# Fitting a nanobody to a sheet and its flanking helices

The surface this nanobody covers is a stretch of beta sheet, bordered by helices and a proline-rich tail, where hydrophobic side chains lie among glutamines and arginines. It belongs to a virulence factor domain-containing protein from Actinomycetota. All structures and binding outcomes here are computed predictions, and none comes from an experiment.

Target sequence: MSRRRTAELVVIWWRDIPAQVNAQLGRERHQIVLPERFQRAIDRAKRKAGITTAAADVAQWRRRSRPLTGDPAEAAAGEARRLEELYDRSRLARIAANGGHDPAGAESPHDTAPAASSPTPPSPEEIP

Starting nanobody: EVQLVESGGGLVQAGGSLRLSCVASGISSFFDYAAWYRQPPGNERDWVATIVLGKKKYADSVKGRFTVSRDNAKNTLYLQMNSLEPEDTATYYCWDLVLEIWGQGTLVTVSS

Predicted complex (target, then binder):
Amino acid sequence: MSRRRTAELVVIWWRDIPAQVNAQLGRERHQIVLPERFQRAIDRAKRKAGITTAAADVAQWRRRSRPLTGDPAEAAAGEARRLEELYDRSRLARIAANGGHDPAGAESPHDTAPAASSPTPPSPEEIP
Amino acid sequence: EVQLVESGGGLVQAGGSLRLSCVASGISSFFDYAAWYRQPPGNERDWVATIVLGKKKYADSVKGRFTVSRDNAKNTLYLQMNSLEPEDTATYYCWDLVLEIWGQGTLVTVSS
Repeated sequence: MSRRRTAELVVIWWRDIPAQVNAQLGRERHQIVLPERFQRAIDRAKRKAGITTAAADVAQWRRRSRPLTGDPAEAAAGEARRLEELYDRSRLARIAANGGHDPAGAESPHDTAPAASSPTPPSPEEIP
Repeated sequence: EVQLVESGGGLVQAGGSLRLSCVASGISSFFDYAAWYRQPPGNERDWVATIVLGKKKYADSVKGRFTVSRDNAKNTLYLQMNSLEPEDTATYYCWDLVLEIWGQGTLVTVSS
């Protein structure tokens, strides 16, 4: 099923740990993978959470997005910088020790159609 | 318009092999998080395989028989399916987490 493109700034998370920023407008996609310390925190979080199956692991990946404003490349770079500042080493260590959950970030994403589950495809708002 | 288009499905005998392809059109870069799902006739869609940030994961039912891979130059995700069994009969879909879209699917039928 295809979807109409929207101008979005999208961050990919493993639970409450961010991994990648994407900005999409039209055919453009600007991707910034966050520094390796974020991947190490995710790996630690998996161990602390006792996630031992591939299905359980892949089910934790989440998408969080908001409307894109301004230039996509600049928006992506700005969000990456914001996340790097917000998630310093001590905060990442606490989140990882807590199995990837960040009480300070209190909006837990709903467990949504992660790749490990058999989700119903998201309905595009049905276009008759 | 951004679309994912699967291809490579067909009828194959048990023990055979197929390679599925998923091409992203209408976008300039390749998937960083992409997955294959399948929907057997009359059943719900099941997870098959995922590449996320270079790491590959597989459902237990296909581990050792299926390989997910990608070709950045072709903006294409692949699923190599070996040692096919009748239970692998399904419509196979690709999924991109960032785009949050599904492909239209490609039917694989494995006959005994």

Residues are numbered sequentially along each chain, without an antibody numbering scheme. Each mutant is made from the incumbent, the best design so far, and compared with it.

## CDR3 and CDR1 along the strands

The first mutant changes two CDR3 residues, L to Y at position 97 and V to Q at position 98. L97 rests against target I12, W61 and R63, and V98 against target V10, I12 and N22. Both also hydrogen bond to R63 through their backbones.

The mutant scores far below the starting design. Its placement on the target is too uncertain to read new contacts from. A bulky ring may crowd this largely hydrophobic patch, or an amide may be costly to bury there, but the two effects cannot be separated.

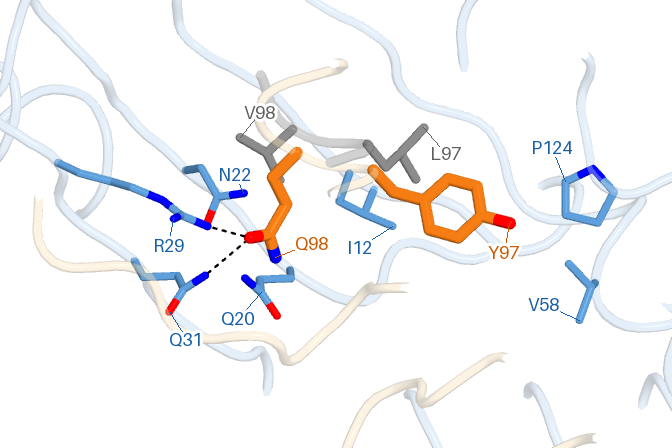
L to Y at position 97 and V to Q at position 98, with old side chains gray, new ones orange, and target residues, including I12 and N22, blue. Only one of the repeated predictions is pictured each time, with dashes for its possible hydrogen bonds; the text follows the consensus of the predictions, so the two can differ.

Next, D to E at position 32 in CDR1 comes with Y to N at position 58 in CDR2. Binder D32 lies against target Q20 and hydrogen bonds to it, while binder Y58 only grazes target A54. The pair is expected to hurt badly. E32 keeps the hydrogen bond but loses the packing, and N58 still grazes A54. The longer acid may fit poorly, though such small changes hardly explain so large a drop.

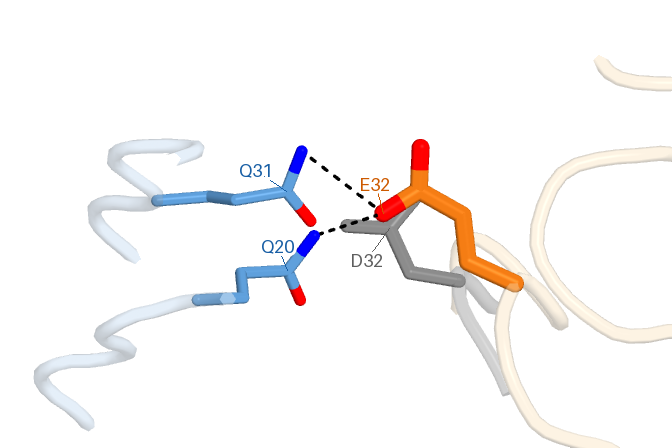
D to E at position 32, beside target Q20 and Q31.

F to N at position 30 replaces a ring that just brushes target R29 and Q31. This mutant scores below the incumbent. N30 gains a hydrogen bond to Q31, while packing shifts elsewhere, with losses at binder D32, L53 and V98. An exposed hydrogen bond competes with water, so it may not repay the loss of the ring.

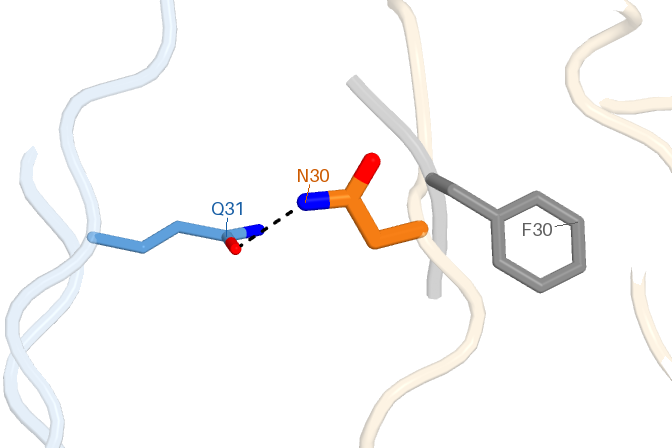
F to N at position 30, beside target Q31.

Another mutant combines D to E at position 32 with L to I at position 97. The old aspartate bonds to target Q20, and the leucine meets target I12, W61 and R63. The result falls far below the incumbent, with no reliable model of the complex. Isoleucine branches close to the backbone and might disturb the bond to R63, but E32 could equally be responsible.

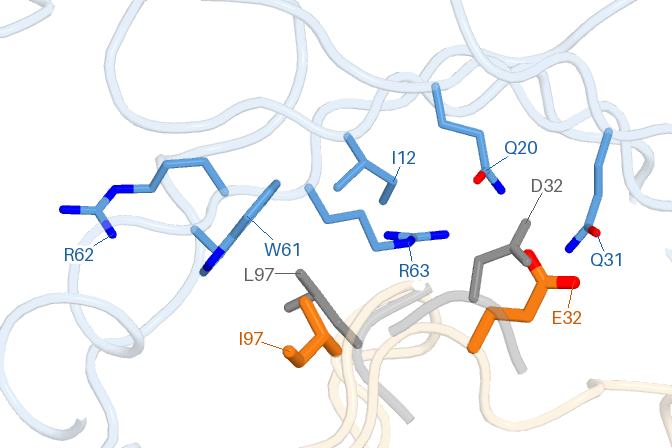
D to E at position 32 and L to I at position 97, among target I12, Q20, W61 and R63.

S to K at position 28 swaps out a serine whose backbone and side chain hydrogen bond to the backbone of target R27. The substitution is expected to hurt. K28 makes a backbone hydrogen bond with target R29 instead. A long, positive side chain beside two arginines may push the loop out of its earlier arrangement.

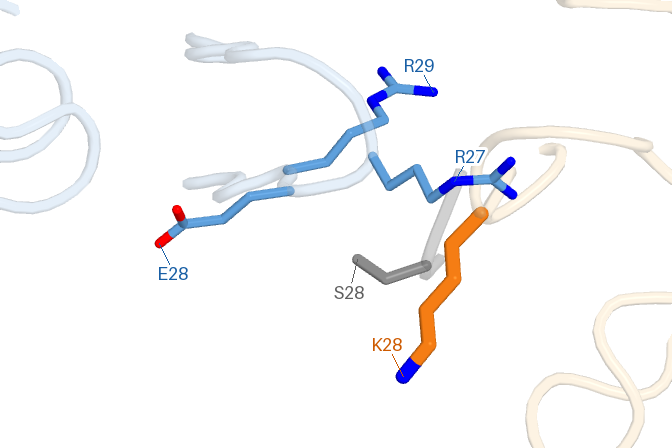
S to K at position 28, near target R27, E28 and R29.

## Around target W61, Q20 and Q31

Binder Y33 and V52 both lean on target W61. With Y to F at position 33 and V to I at position 52, the mutant scores above the starting design and becomes the incumbent. Both new residues keep W61, and F33 also reaches target I12 and Q20. Removing the hydroxyl may let the ring settle closer while isoleucine fills more space, although neither substitution can be credited alone.

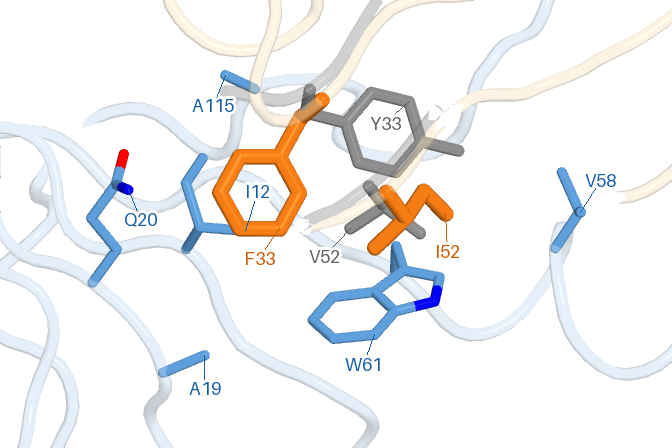
Y to F at position 33 and V to I at position 52, with target I12, Q20, V58 and W61.

F to Y at position 30 adds a hydroxyl to a ring that now lies against target Q31. The mutant scores about level with the incumbent, so F30 stays. Y30 touches the same glutamine, suggesting that the hydroxyl has room but little to do.

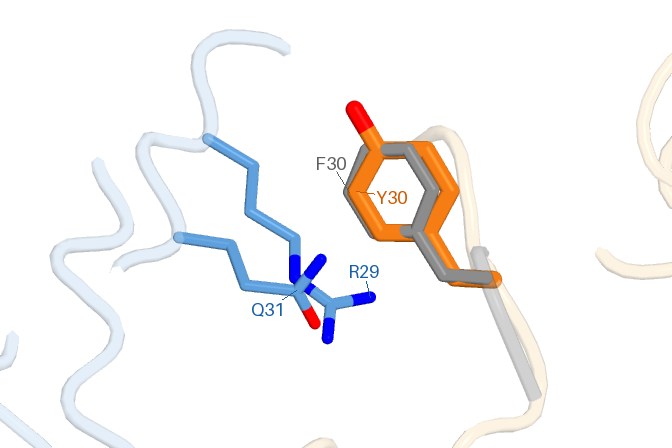
F to Y at position 30, beside target R29 and Q31.

S to Y at position 29 is paired with D to N at position 32. Binder S29 scarcely reaches target R29, and D32 hydrogen bonds to target Q20 and Q31. Together the substitutions are expected to help, and both carry forward.

Y29 lies against Q31, while N32 keeps the bond to Q20 and packs against it. The side-chain bond to Q31 goes, but the backbone of binder F30 gains one. The benefit may come from the ring covering more of the strand, from a neutral amide being easier to bury than an acid, or from both.

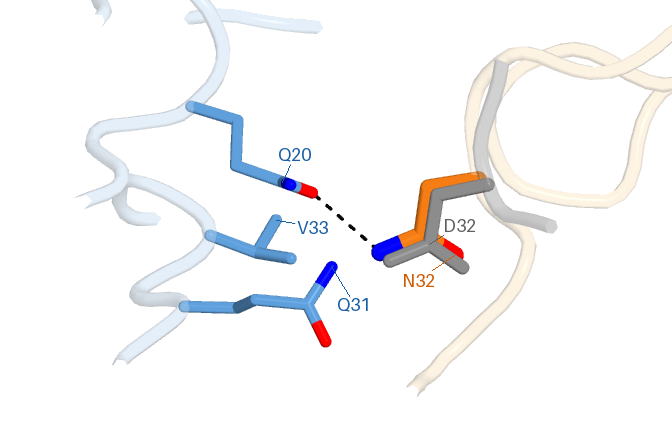
D to N at position 32, with target Q20, Q31 and V33.

The next substitutions are S to D at position 28 and L to V at position 99. Binder S28 now only skims target R29 and Q31, whereas L99 packs against that arginine. This combination scores below the incumbent. Both new residues make only glancing contacts, and binder F30 loses its backbone bond to Q31. Valine may be too short to cover the arginine, though the aspartate could contribute.

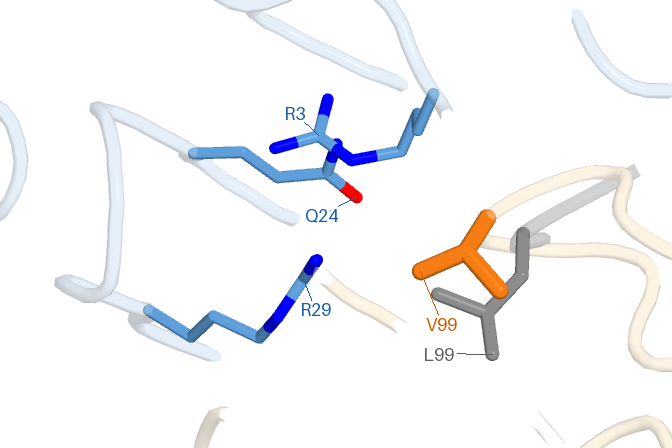
L to V at position 99, near target R3, Q24 and R29.

On its own, S to N at position 28 replaces the same lightly engaged serine. The prediction is essentially unchanged, and S28 remains. N28 hardly meets target R29, so it probably has little to offer the interface.

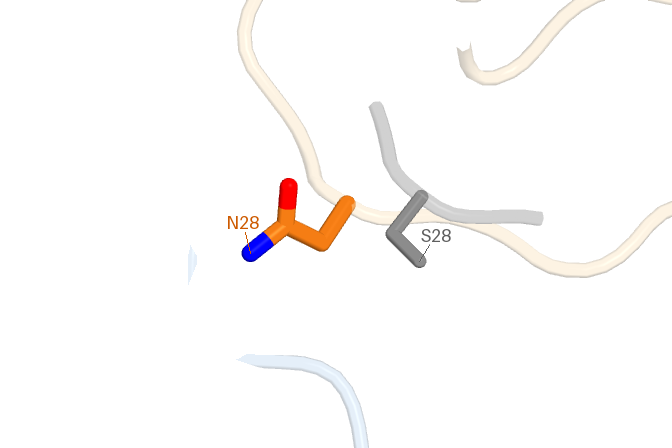
S to N at position 28, with no target residue close enough to draw.

## CDR2 and the helices

Y to R at position 29 accompanies L to V at position 53. Binder Y29 covers target Q31, and L53 touches target V33 and the helix residue Q39. The mutant scores far below the incumbent. The new arginine still meets Q31, but V53 sits against target W61 instead of its former partners, and binder N32 loses its hydrogen bond to target Q20. Shorter reach in CDR2, or added positive charge near target R29, may displace the loops.

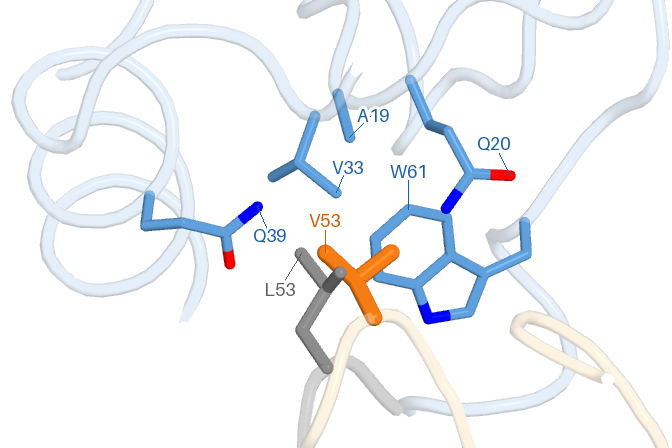
L to V at position 53, with target Q20, V33, Q39 and W61.

K to F at position 57 replaces a lysine that touches target A54 and forms a salt bridge with target D57, close to the positive charge of target K46. The substitution is expected to help, and it joins the incumbent. F57 spreads across target A54, D57 and V58, and binder I52 now reaches V58 too. Broader packing on the helix and relief from like-charge repulsion plausibly outweigh the lost salt bridge.

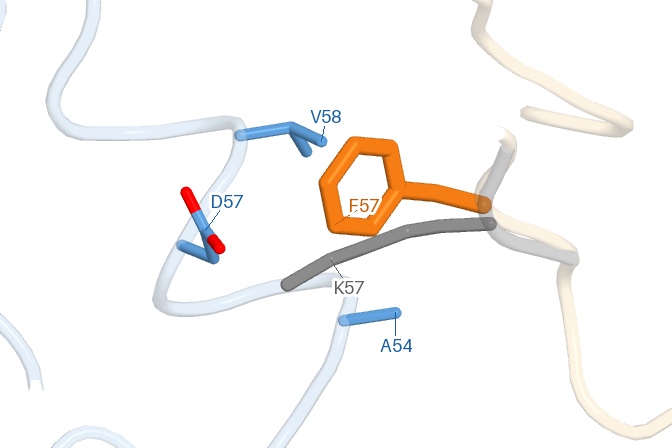
K to F at position 57, against target A54, D57 and V58.

## The sheet's arginines and hydrophobic center

In CDR3, L to Y at position 99 comes with E to R at position 100. L99 contacts target R29, and E100 packs against target R63 and pairs with its charge. The double mutant scores below the incumbent. Y99 adds contact with target Q24 and a hydrogen bond to R29, while R100 stays against R63 without a salt bridge. Turning attraction into repulsion is the likeliest cost, although the tyrosine's own effect is unknown.

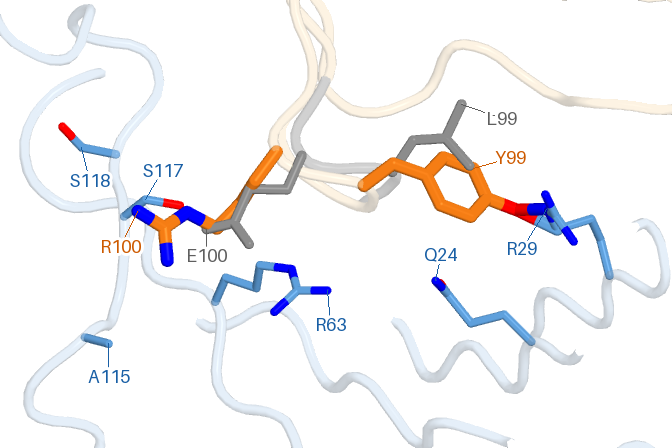
L to Y at position 99 and E to R at position 100, near target Q24, R29 and R63.

F to L at position 33 alters the residue spanning target I12, Q20 and W61. This is expected to hurt. L33 holds I12 and W61 but loses Q20, and binder W47 and I52 each give up some contact with the helix. The flat ring seems to fill this space better than a smaller, branched side chain.

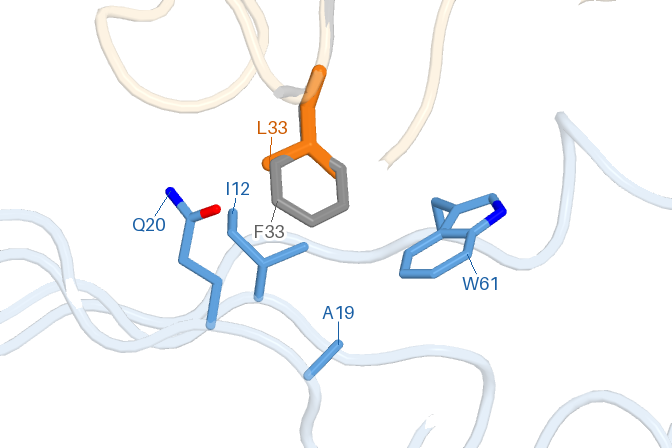
F to L at position 33, among target I12, A19, Q20 and W61.

S to N at position 28 returns, now with F57 present and the serine just brushing target R29. The two designs score about the same, and the incumbent stands. N28 makes only a faint contact with target Q31, consistent with a peripheral position.

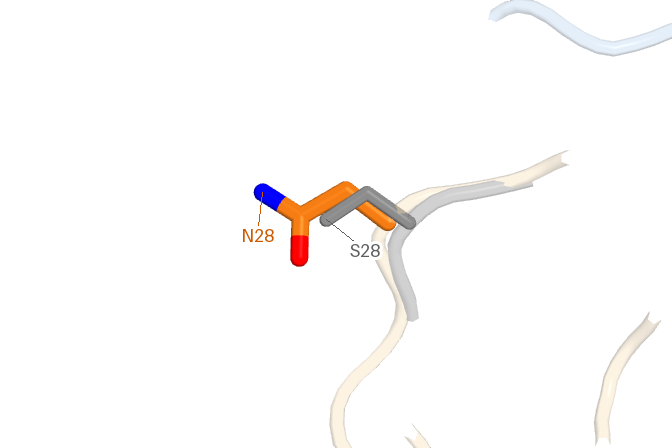
S to N at position 28, with no target residue near enough to appear.

L to N at position 97 replaces a leucine that packs against target I12 and R63 and bonds to R63 through its backbone. The mutant scores below the incumbent. N97 preserves the backbone bond but loses the packing. Since the two residues are similar in size, leucine's hydrophobic surface is probably what matters.

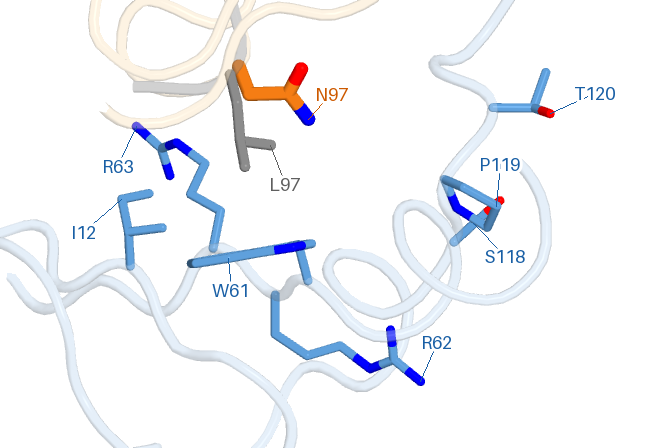
L to N at position 97, with target I12, W61 and R63.

## What this surface favors

The best design carries S to Y at position 29, D to N at position 32, Y to F at position 33, V to I at position 52 and K to F at position 57. It scores far above the starting nanobody, and its interface is modelled with confidence.

Final sequence: EVQLVESGGGLVQAGGSLRLSCVASGISYFFNFAAWYRQPPGNERDWVATIILGKKFYADSVKGRFTVSRDNAKNTLYLQMNSLEPEDTATYYCWDLVLEIWGQGTLVTVSS

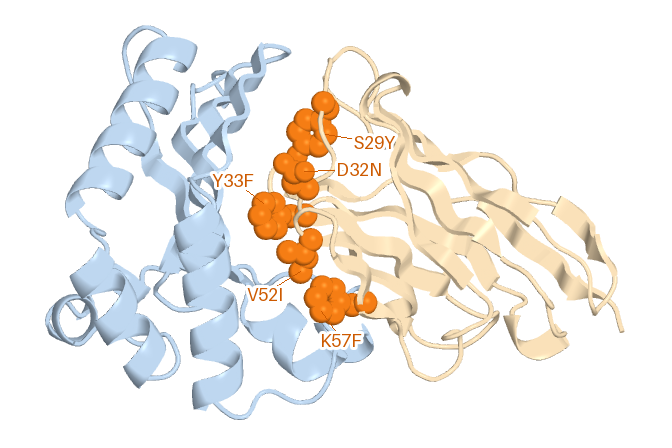
The final complex, with the target pale blue, the binder pale orange, and side chains that differ from the start as orange spheres.

The predictions favor a hydrophobic center, with binder F33, I52, L97 and V98 covering the area around target I12 and W61. On the adjoining helix they prefer phenylalanine to lysine at binder position 57, alongside framework W47. Along the strands they favor the combination of an aromatic Y29 on target Q31 and a short amide, N32, on target Q20.

Around that center, the favored design keeps leucines at binder positions 53 and 99, salt bridges from binder E100 to target R63 and binder K55 to target D43, and binder W95 and W102 against the target's tail. Binder position 30 accepts F or Y, and position 28 accepts S or N.

The predictions argue against asparagine at binder position 97 or 30, leucine at 33 and lysine at 28. Glutamate at 32, arginine at 29 or 100, valine at 53 or 99, tyrosine or isoleucine at 97 and glutamine at 98 also look unfavorable, though that evidence comes only from paired substitutions.